# Mutating a helical minibinder against a UspA domain protein

The target, a UspA domain-containing protein from Methanomassiliicoccales: MSLYDSILIATDGSETSNLAVRNGLEIAKNNSSEVTVLYVFDTEYYAAATGSVPSAEAIKNLSNVVSKSAMDYVLREAAARGIEVNPKVIIGHPAETIIEESAKHSLVVCGSVGRTNVSRILLGSVAEKVARMAACPVLICRKMQ

The starting binder, 69 residues long: DEAEERGLRVLRDLFRPFVKAAKEILEEMEDGDDEEVKKKAEQLIEAMKTFLEMMKDFLKRKRARRARQ

Computed backbone of the complex, before any changes:
């Protein structure tokens, strides 16, 4: 399997993940890659607002709206480039889910930070763990200064 | 504190997709299929009920924390 045969782009709908989307799609266009775009709905992230994990029904209701919003951006950017993508939504822990999915792909593309972007962190915990543990090479995209 | 900052970030992150979904429904109410518009509106209403509950829980926890200080 060549490096660009099957690209997994991870997005959480944030501006930094949108950079990874654009970069990943550009690479795919130049290499005629198969593209899977993964959105991971992190129930632990949303539990921070309520102090407890939302019910299964609440998770379904929230994820339908939130993941569609993130995926709409990706589908629009892909269409602008003439690329078809395979959108995928998984409920789970982001780093672990991306690492597990990486075994099915030749390259992972993700942003340097996500929704939990704390001031002045250059590399978030999800990106760090994915880069360390993914089953394929990882391209980490960061905003230019 | 960091826990409050994290909770507010979560609530803020949910608000933007909800506004976008509402705008799409309003645009479709003009020319769209009534049954599809109704289905989308019902899905959004359930998500908003969940969001409201999350906001209420956040405020309750914040008030309880201040009472202990």
């Amino acid at each position: 399997m060549s490096l660009y045969d099957s690209i997994l782009i991870a997005t959480d709908g944030s501006e930094t993940s949108n950079l990874a989307v654009r970069n990943g799609l550009e690479i795919a266009k130049n290499n005629s890659s198969e593209v899977t775009v993964l959105y991971v709905f992190d129930t632990e992230y949303y539990a921070a607002a309520t102090g407890s994990v939302p019910s299964a029904e609440a998770i379904k209701n929230l994820s339908n709206v939130v993941s569609k919003s993130a995926m709409d951006y990706v589908l629009r950017e892909a269409a602008a480039r003439g690329i078809e993508v395979n959108p995928k939504v998984i409920i789970g822990h982001p780093a672990e889910t991306i690492i597990e999915e990486s075994a099915k792909h030749s390259l992972v593309v993700c942003g340097s930070v996500g929704r939990t972007n704390v001031s002045r962190i250059l590399l978030g915990s999800v990106a760090e763990k994915v880069a360390r543990m993914a089953a394929c090479p990882v391209l980490i995209c960061r905003k230019m200064q | 504190d960091e826990a409050e900052e994290r909770g507010l970030r979560v609530l803020r992150d949910l608000f933007r997709p909800f506004v976008k979904a509402a705008k799409e429904i309003l645009e479709e109410m003009e020319d769209g299929d009534d049954e599809e518009v109704k289905k989308k509106a019902e899905q959004l209403i359930e998500a908003m009920k969940t969001f409201l509950e999350m906001m209420k829980d956040f405020l309750k926890r914040k008030r309880a924390r201040r009472a202990r200080q």

The binder's two helices lie against a largely helical face of the target. There, Tyr45, Tyr46, Leu62, Val65 and Val66 offer nonpolar surface, bordered by polar Asn61 and Ser69, charged Lys68 and Asp72, and a loop carrying Gly51 and Ser52.

All structures and binding outcomes here are computed, not measured. Each mutant is compared with its parent, the best design up to that point.

## Mutant 1

Thr50 to Ala with Met54 to Gln, both in the binder's second helix, is predicted to hurt binding. Ala50 still touches the target's Ala58 and Leu62, while Gln54 replaces methionine's packing against target Thr50 with a hydrogen bond. That bond may not repay the lost nonpolar contact, though either mutation could be responsible.

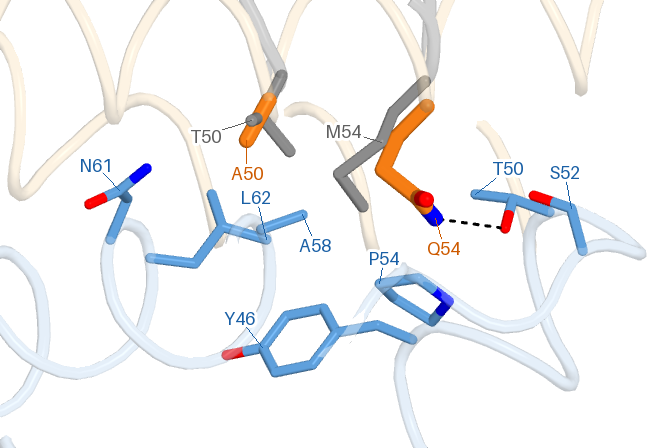
Thr50 to Ala and Met54 to Gln near target Thr50, Ala58 and Leu62, with old side chains gray, new ones orange and target residues blue. Each close-up shows one of several predicted models, with close polar atoms joined by dashes; the text counts only contacts that most of the models share.

## Mutant 2

Val10 to Ala in the first helix, with Asp57 to Gln in the second, strengthens the modelled interaction. The smaller Ala10 keeps the target's Tyr45 and Tyr46 but lets go of Ala49. Position 57 sheds its charge and moves from target Thr50 to Gly51 and Ser52, where a longer, neutral side chain may fit better. Their contributions cannot be separated, and both carry forward.

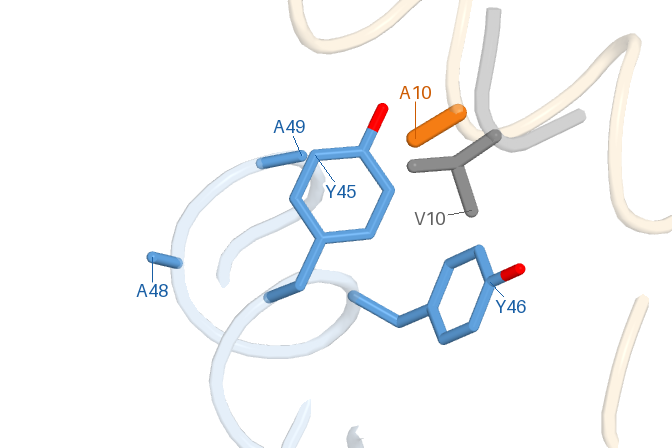
Val10 to Ala beside target Tyr45, Tyr46 and Ala49.

## Mutant 3

The Thr50 to Asp mutant is predicted to bind more favorably than the parent. The binder's threonine rests on target Pro54 and Ala58; aspartate lies against Ala58 and Leu62 and hydrogen-bonds to Asn61. A carboxylate is a good acceptor for the asparagine amide, which plausibly explains the gain. This becomes the parent.

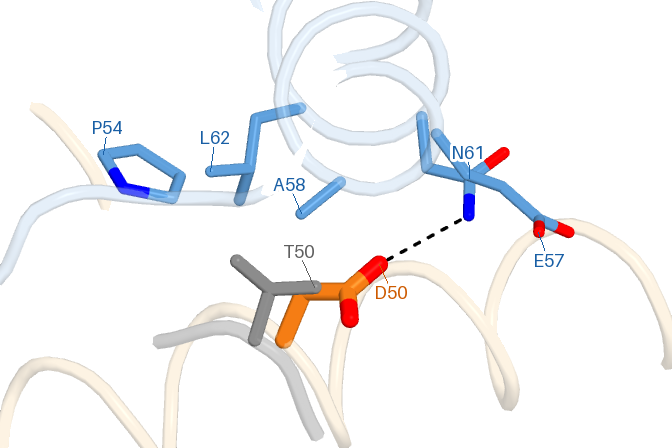
Thr50 to Asp among target Pro54, Ala58, Asn61 and Leu62.

## Mutant 4

With Pro17 to Gln in the first helix and Glu46 to Ala in the second, predicted binding goes down. Proline sits on the target's Val65, Val66 and Ser69. Glutamine keeps only Val66 of these, reaching out to touch Arg115 and hydrogen-bond with Tyr39 and Tyr46. Ala46 settles against target Asn61, which the glutamate only grazes. The salt bridge from binder Glu24 to target Lys68 also breaks.

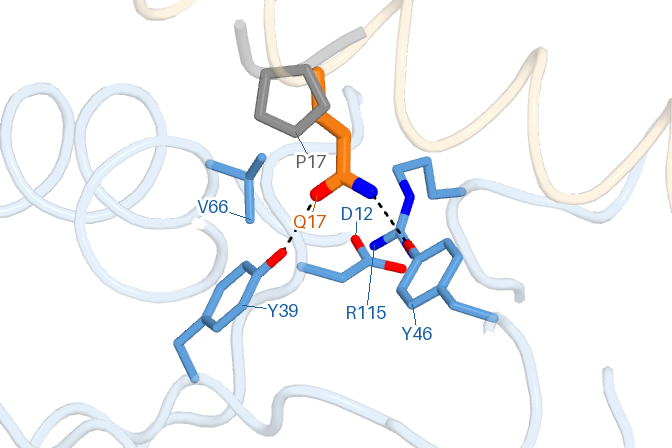
Pro17 to Gln near target Tyr39, Tyr46, Val66 and Arg115, with the old binder laid onto the new pose.

## Mutant 5

Calculations indicate that Gln57 to Glu with Arg61 to Tyr strongly disfavors the complex. In the parent, these second-helix residues lie against the target's Ser52 and Gly51, respectively. Neither replacement holds a steady contact, and the binder shifts position. The loop may help set the binder's placement, but the charge and the ring are not tested separately.

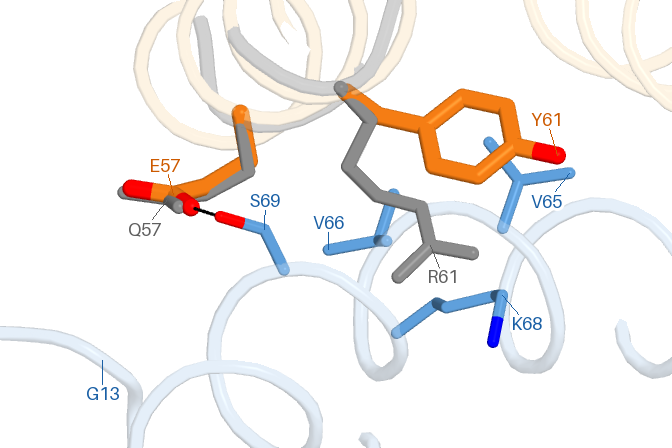
Gln57 to Glu and Arg61 to Tyr, with target Val65, Val66, Lys68 and Ser69 and the old binder laid onto the new pose.

## Mutant 6

Gln43 to Glu, in the second helix, seems to leave predicted affinity where it was. Neither side chain engages the target steadily, so the added charge apparently has no partner. The parent stays.

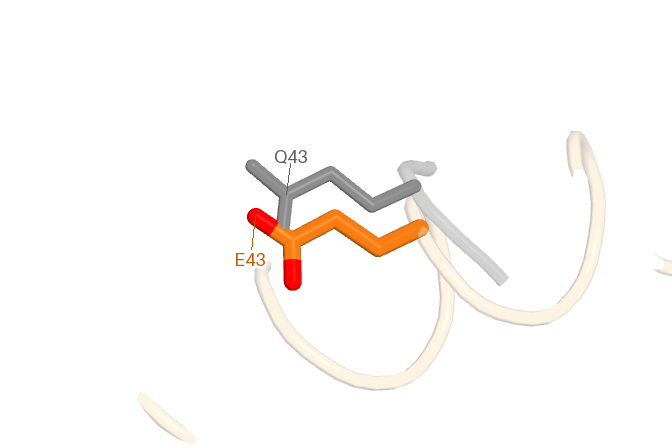
Gln43 to Glu, with no target residue close enough to be drawn.

## Mutant 7

Pro17 to Gln, evaluated on its own, hurts computed binding. Glutamine again leaves the target's Val65 and Ser69 for Tyr39, Tyr46 and Arg115, and the bridge to Lys68 again breaks. This mutation could therefore account for mutant 4 without Glu46 to Ala. In this parent, the new hydrogen bonds apparently do not repay the packing surrendered.

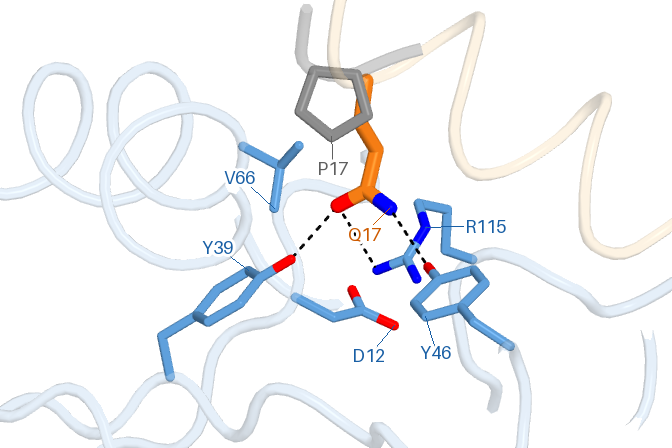
Pro17 to Gln on its own near target Tyr39, Tyr46, Val66 and Arg115, with the old binder laid onto the new pose.

## Mutant 8

Glu24 to Phe in the first helix, with Met54 to Tyr in the second, greatly weakens the predicted interaction. The mutant cannot be placed reliably, so only the parent's contacts can guide us. Phenylalanine cannot replace the salt bridge to target Lys68, and a rigid tyrosine may not fit where flexible methionine nestles among target Tyr46, Thr50 and Ser52.

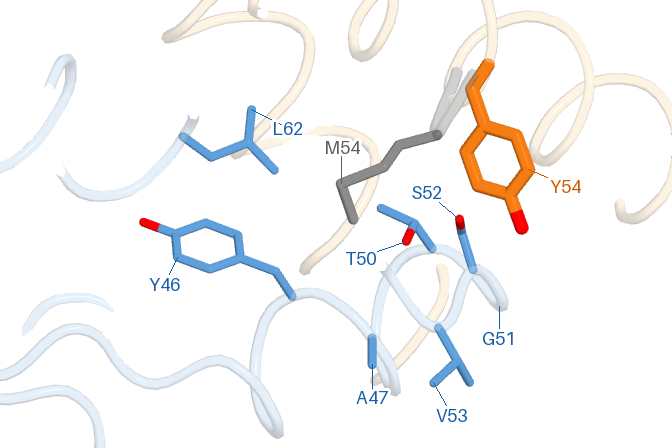
Met54 to Tyr near target Tyr46, Thr50 and Ser52, with the mutant laid onto the parent's pose.

## Mutant 9

The Lys62 to Arg mutant is computed to bind about as favorably as the parent. This second-helix position keeps its positive charge and has no lasting contact with the target either way. The mutation is not kept.

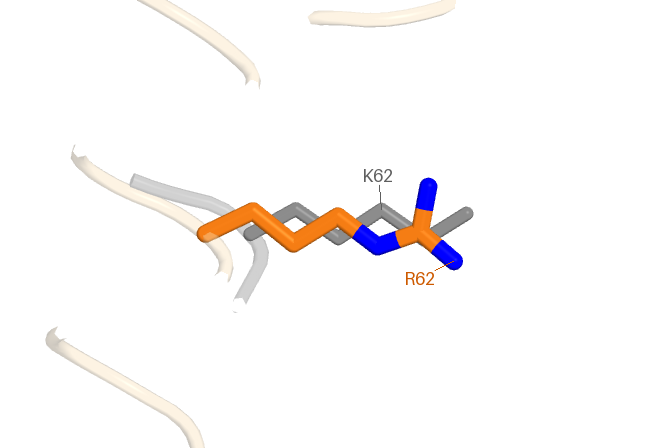
Lys62 to Arg, with no target residue near enough to show.

## Mutant 10

With Pro17 to Val, predicted binding is flat. Valine, compact and nonpolar like proline, keeps the target's Val65 and Val66 while giving up Ser69. The bridge to target Lys68 is lost here too, so its loss alone is unlikely to explain the glutamine result. Proline stays.

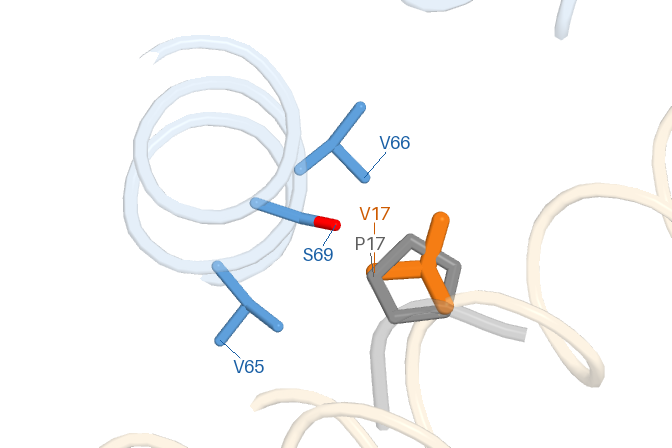
Pro17 to Val against target Val65, Val66 and Ser69.

## Mutant 11

Calculations indicate that Phe18 to Tyr, in the first helix, heavily disfavors the complex. Phenylalanine presses on the target's Leu62 and Val65, and the mutant finds no convincing binding position. The only addition is a hydroxyl, which probably crowds this nonpolar patch or is buried without a hydrogen-bonding partner.

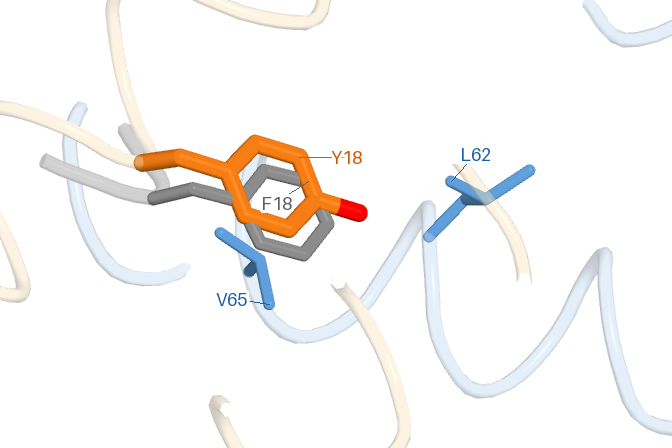
Phe18 to Tyr beside target Leu62 and Val65.

## Mutant 12

Phe18 to Leu, Glu24 to Lys and Gln43 to Glu together appear to raise predicted affinity. Leu18 keeps the target's Val65, while binder Leu14 picks up Leu62. Glu24 pairs with target Lys68 but sits near the like charge of Asp72; Lys24 turns that repulsion into a salt bridge. Glu43, idle in mutant 6, now takes over Lys68.

Both target charges thus have partners, an attractive explanation, although no mutation can claim the gain alone. All three carry forward. In this new parent, Pro17 has lost target Val65, but touches Val66 and hydrogen-bonds to Ser69 through its backbone.

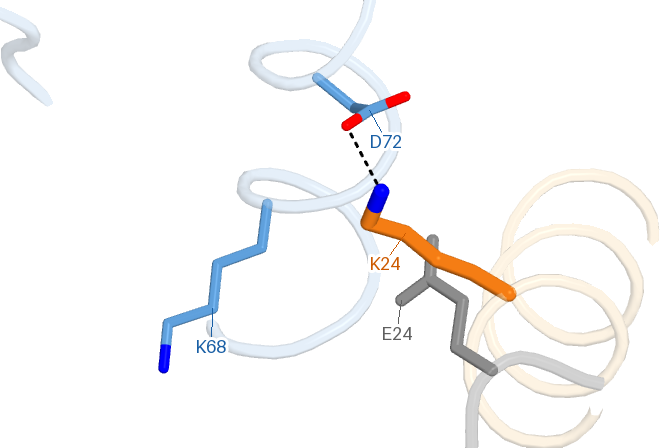
Glu24 to Lys beside target Lys68 and Asp72.

## Mutant 13

Evaluated in the new parent, Pro17 to Gln neither helps nor hurts predicted binding. Glutamine keeps target Val66, drops the bond to Ser69, and reaches Tyr39, Tyr46 and Arg115 as before. The contrast with mutant 7 may arise because proline now has less packing to give up. The parent is unchanged.

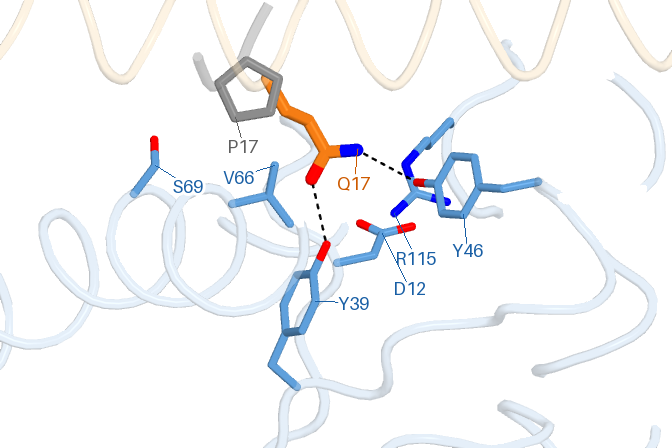
Pro17 to Gln among target Tyr39, Tyr46, Val66, Ser69 and Arg115.

## Mutant 14

Pro17 to Gln with Lys56 to Arg leaves the modelled interaction about as strong as before. Gln17 touches the target's Val66 and Arg115 and bonds to Tyr39, while second-helix position 56 stays uninvolved. Binder Asp13 trades its hydrogen bond to target Tyr45 for a salt bridge with Arg115. These exchanges seem to cancel, and neither mutation is kept.

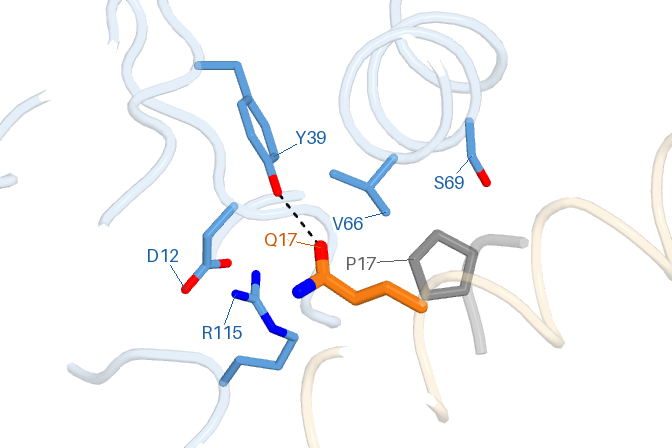
Pro17 to Gln near target Tyr39, Val66, Ser69 and Arg115.

## Mutant 15

The mutant combining Leu14 to Ser and Ala21 to Gly, both in the first helix, is expected from simulations to bind far less favorably. Leucine fits against the target's Phe41, Tyr46 and Leu62, whereas small, polar serine only brushes the surface. Gly21 loses alanine's faint contact with target Val65 and Ser69. Emptying the hydrophobic site is the likelier cause, though glycine may also loosen the helix.

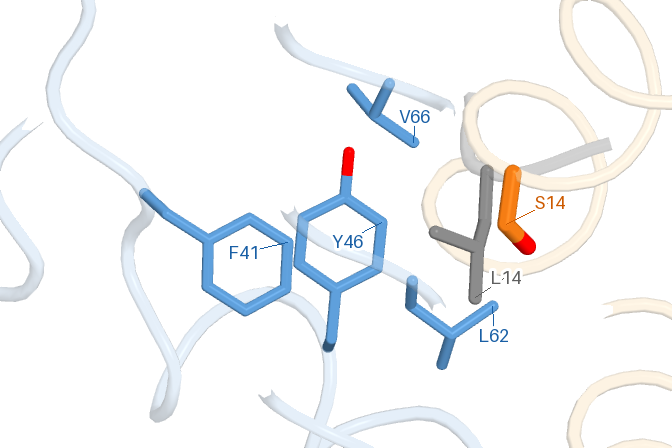
Leu14 to Ser among target Phe41, Tyr46, Leu62 and Val66.

## Mutant 16

With Pro17 to Gln, Lys23 to Arg and Met29 to Phe, all in the first helix, predicted binding falls. Gln17 makes the same contacts as in mutant 13, and positions 23 and 29 have no steady target partner before or after. Binder Leu14 loses target Phe41, perhaps an indirect effect, but the contacts do not clearly explain the drop.

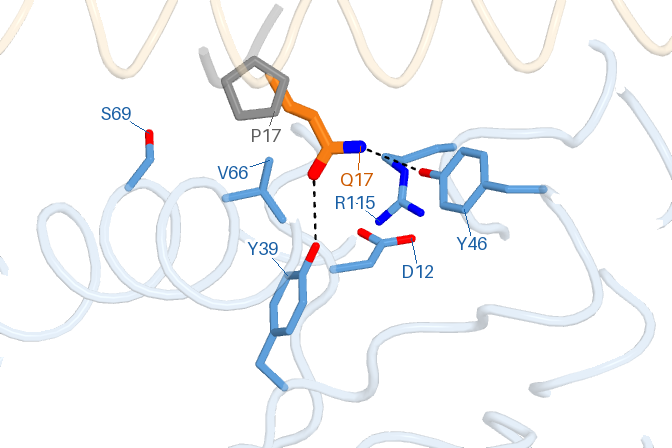
Pro17 to Gln beside target Tyr39, Tyr46, Val66, Ser69 and Arg115.

## The final design and what the target wants

The best design is mutant 12: DEAEERGLRALRDLFRPLVKAAKKILEEMEDGDDEEVKKKAEELIEAMKDFLEMMKQFLKRKRARRARQ

It carries Val10 to Ala, Phe18 to Leu, Glu24 to Lys, Gln43 to Glu, Thr50 to Asp and Asp57 to Gln. It is predicted to bind far better than the start, with a confidently modelled interface.

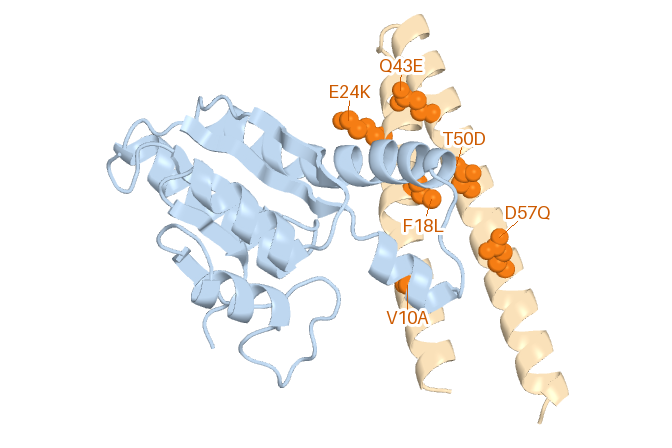
The final complex, with the target pale blue, the binder pale orange and side chains that differ from the start as orange spheres.

The predictions favor a nonpolar center on the binder's first helix: Leu14 against the target's Phe41, Tyr46 and Leu62, and leucine or phenylalanine at 18 against Val65. Alanine suffices at 10, beside the target's tyrosines. Proline or valine suits 17, while glutamine there is at best neutral.

Around that center, the predictions favor matched polar partners: binder Asp50 with target Asn61, the only gain traced to a single mutation, and Lys24 and Glu43 together facing target Asp72 and Lys68. Binder Gln57 and Arg61 cover the target's Gly51 and Ser52.

The clearest thing to avoid is tyrosine at binder position 18. Serine at 14, replacing Met54, and glutamate at 57 with tyrosine at 61 also look unfavorable, though each comes from a mutant with paired changes. Conservative swaps away from the interface offer no predicted gain.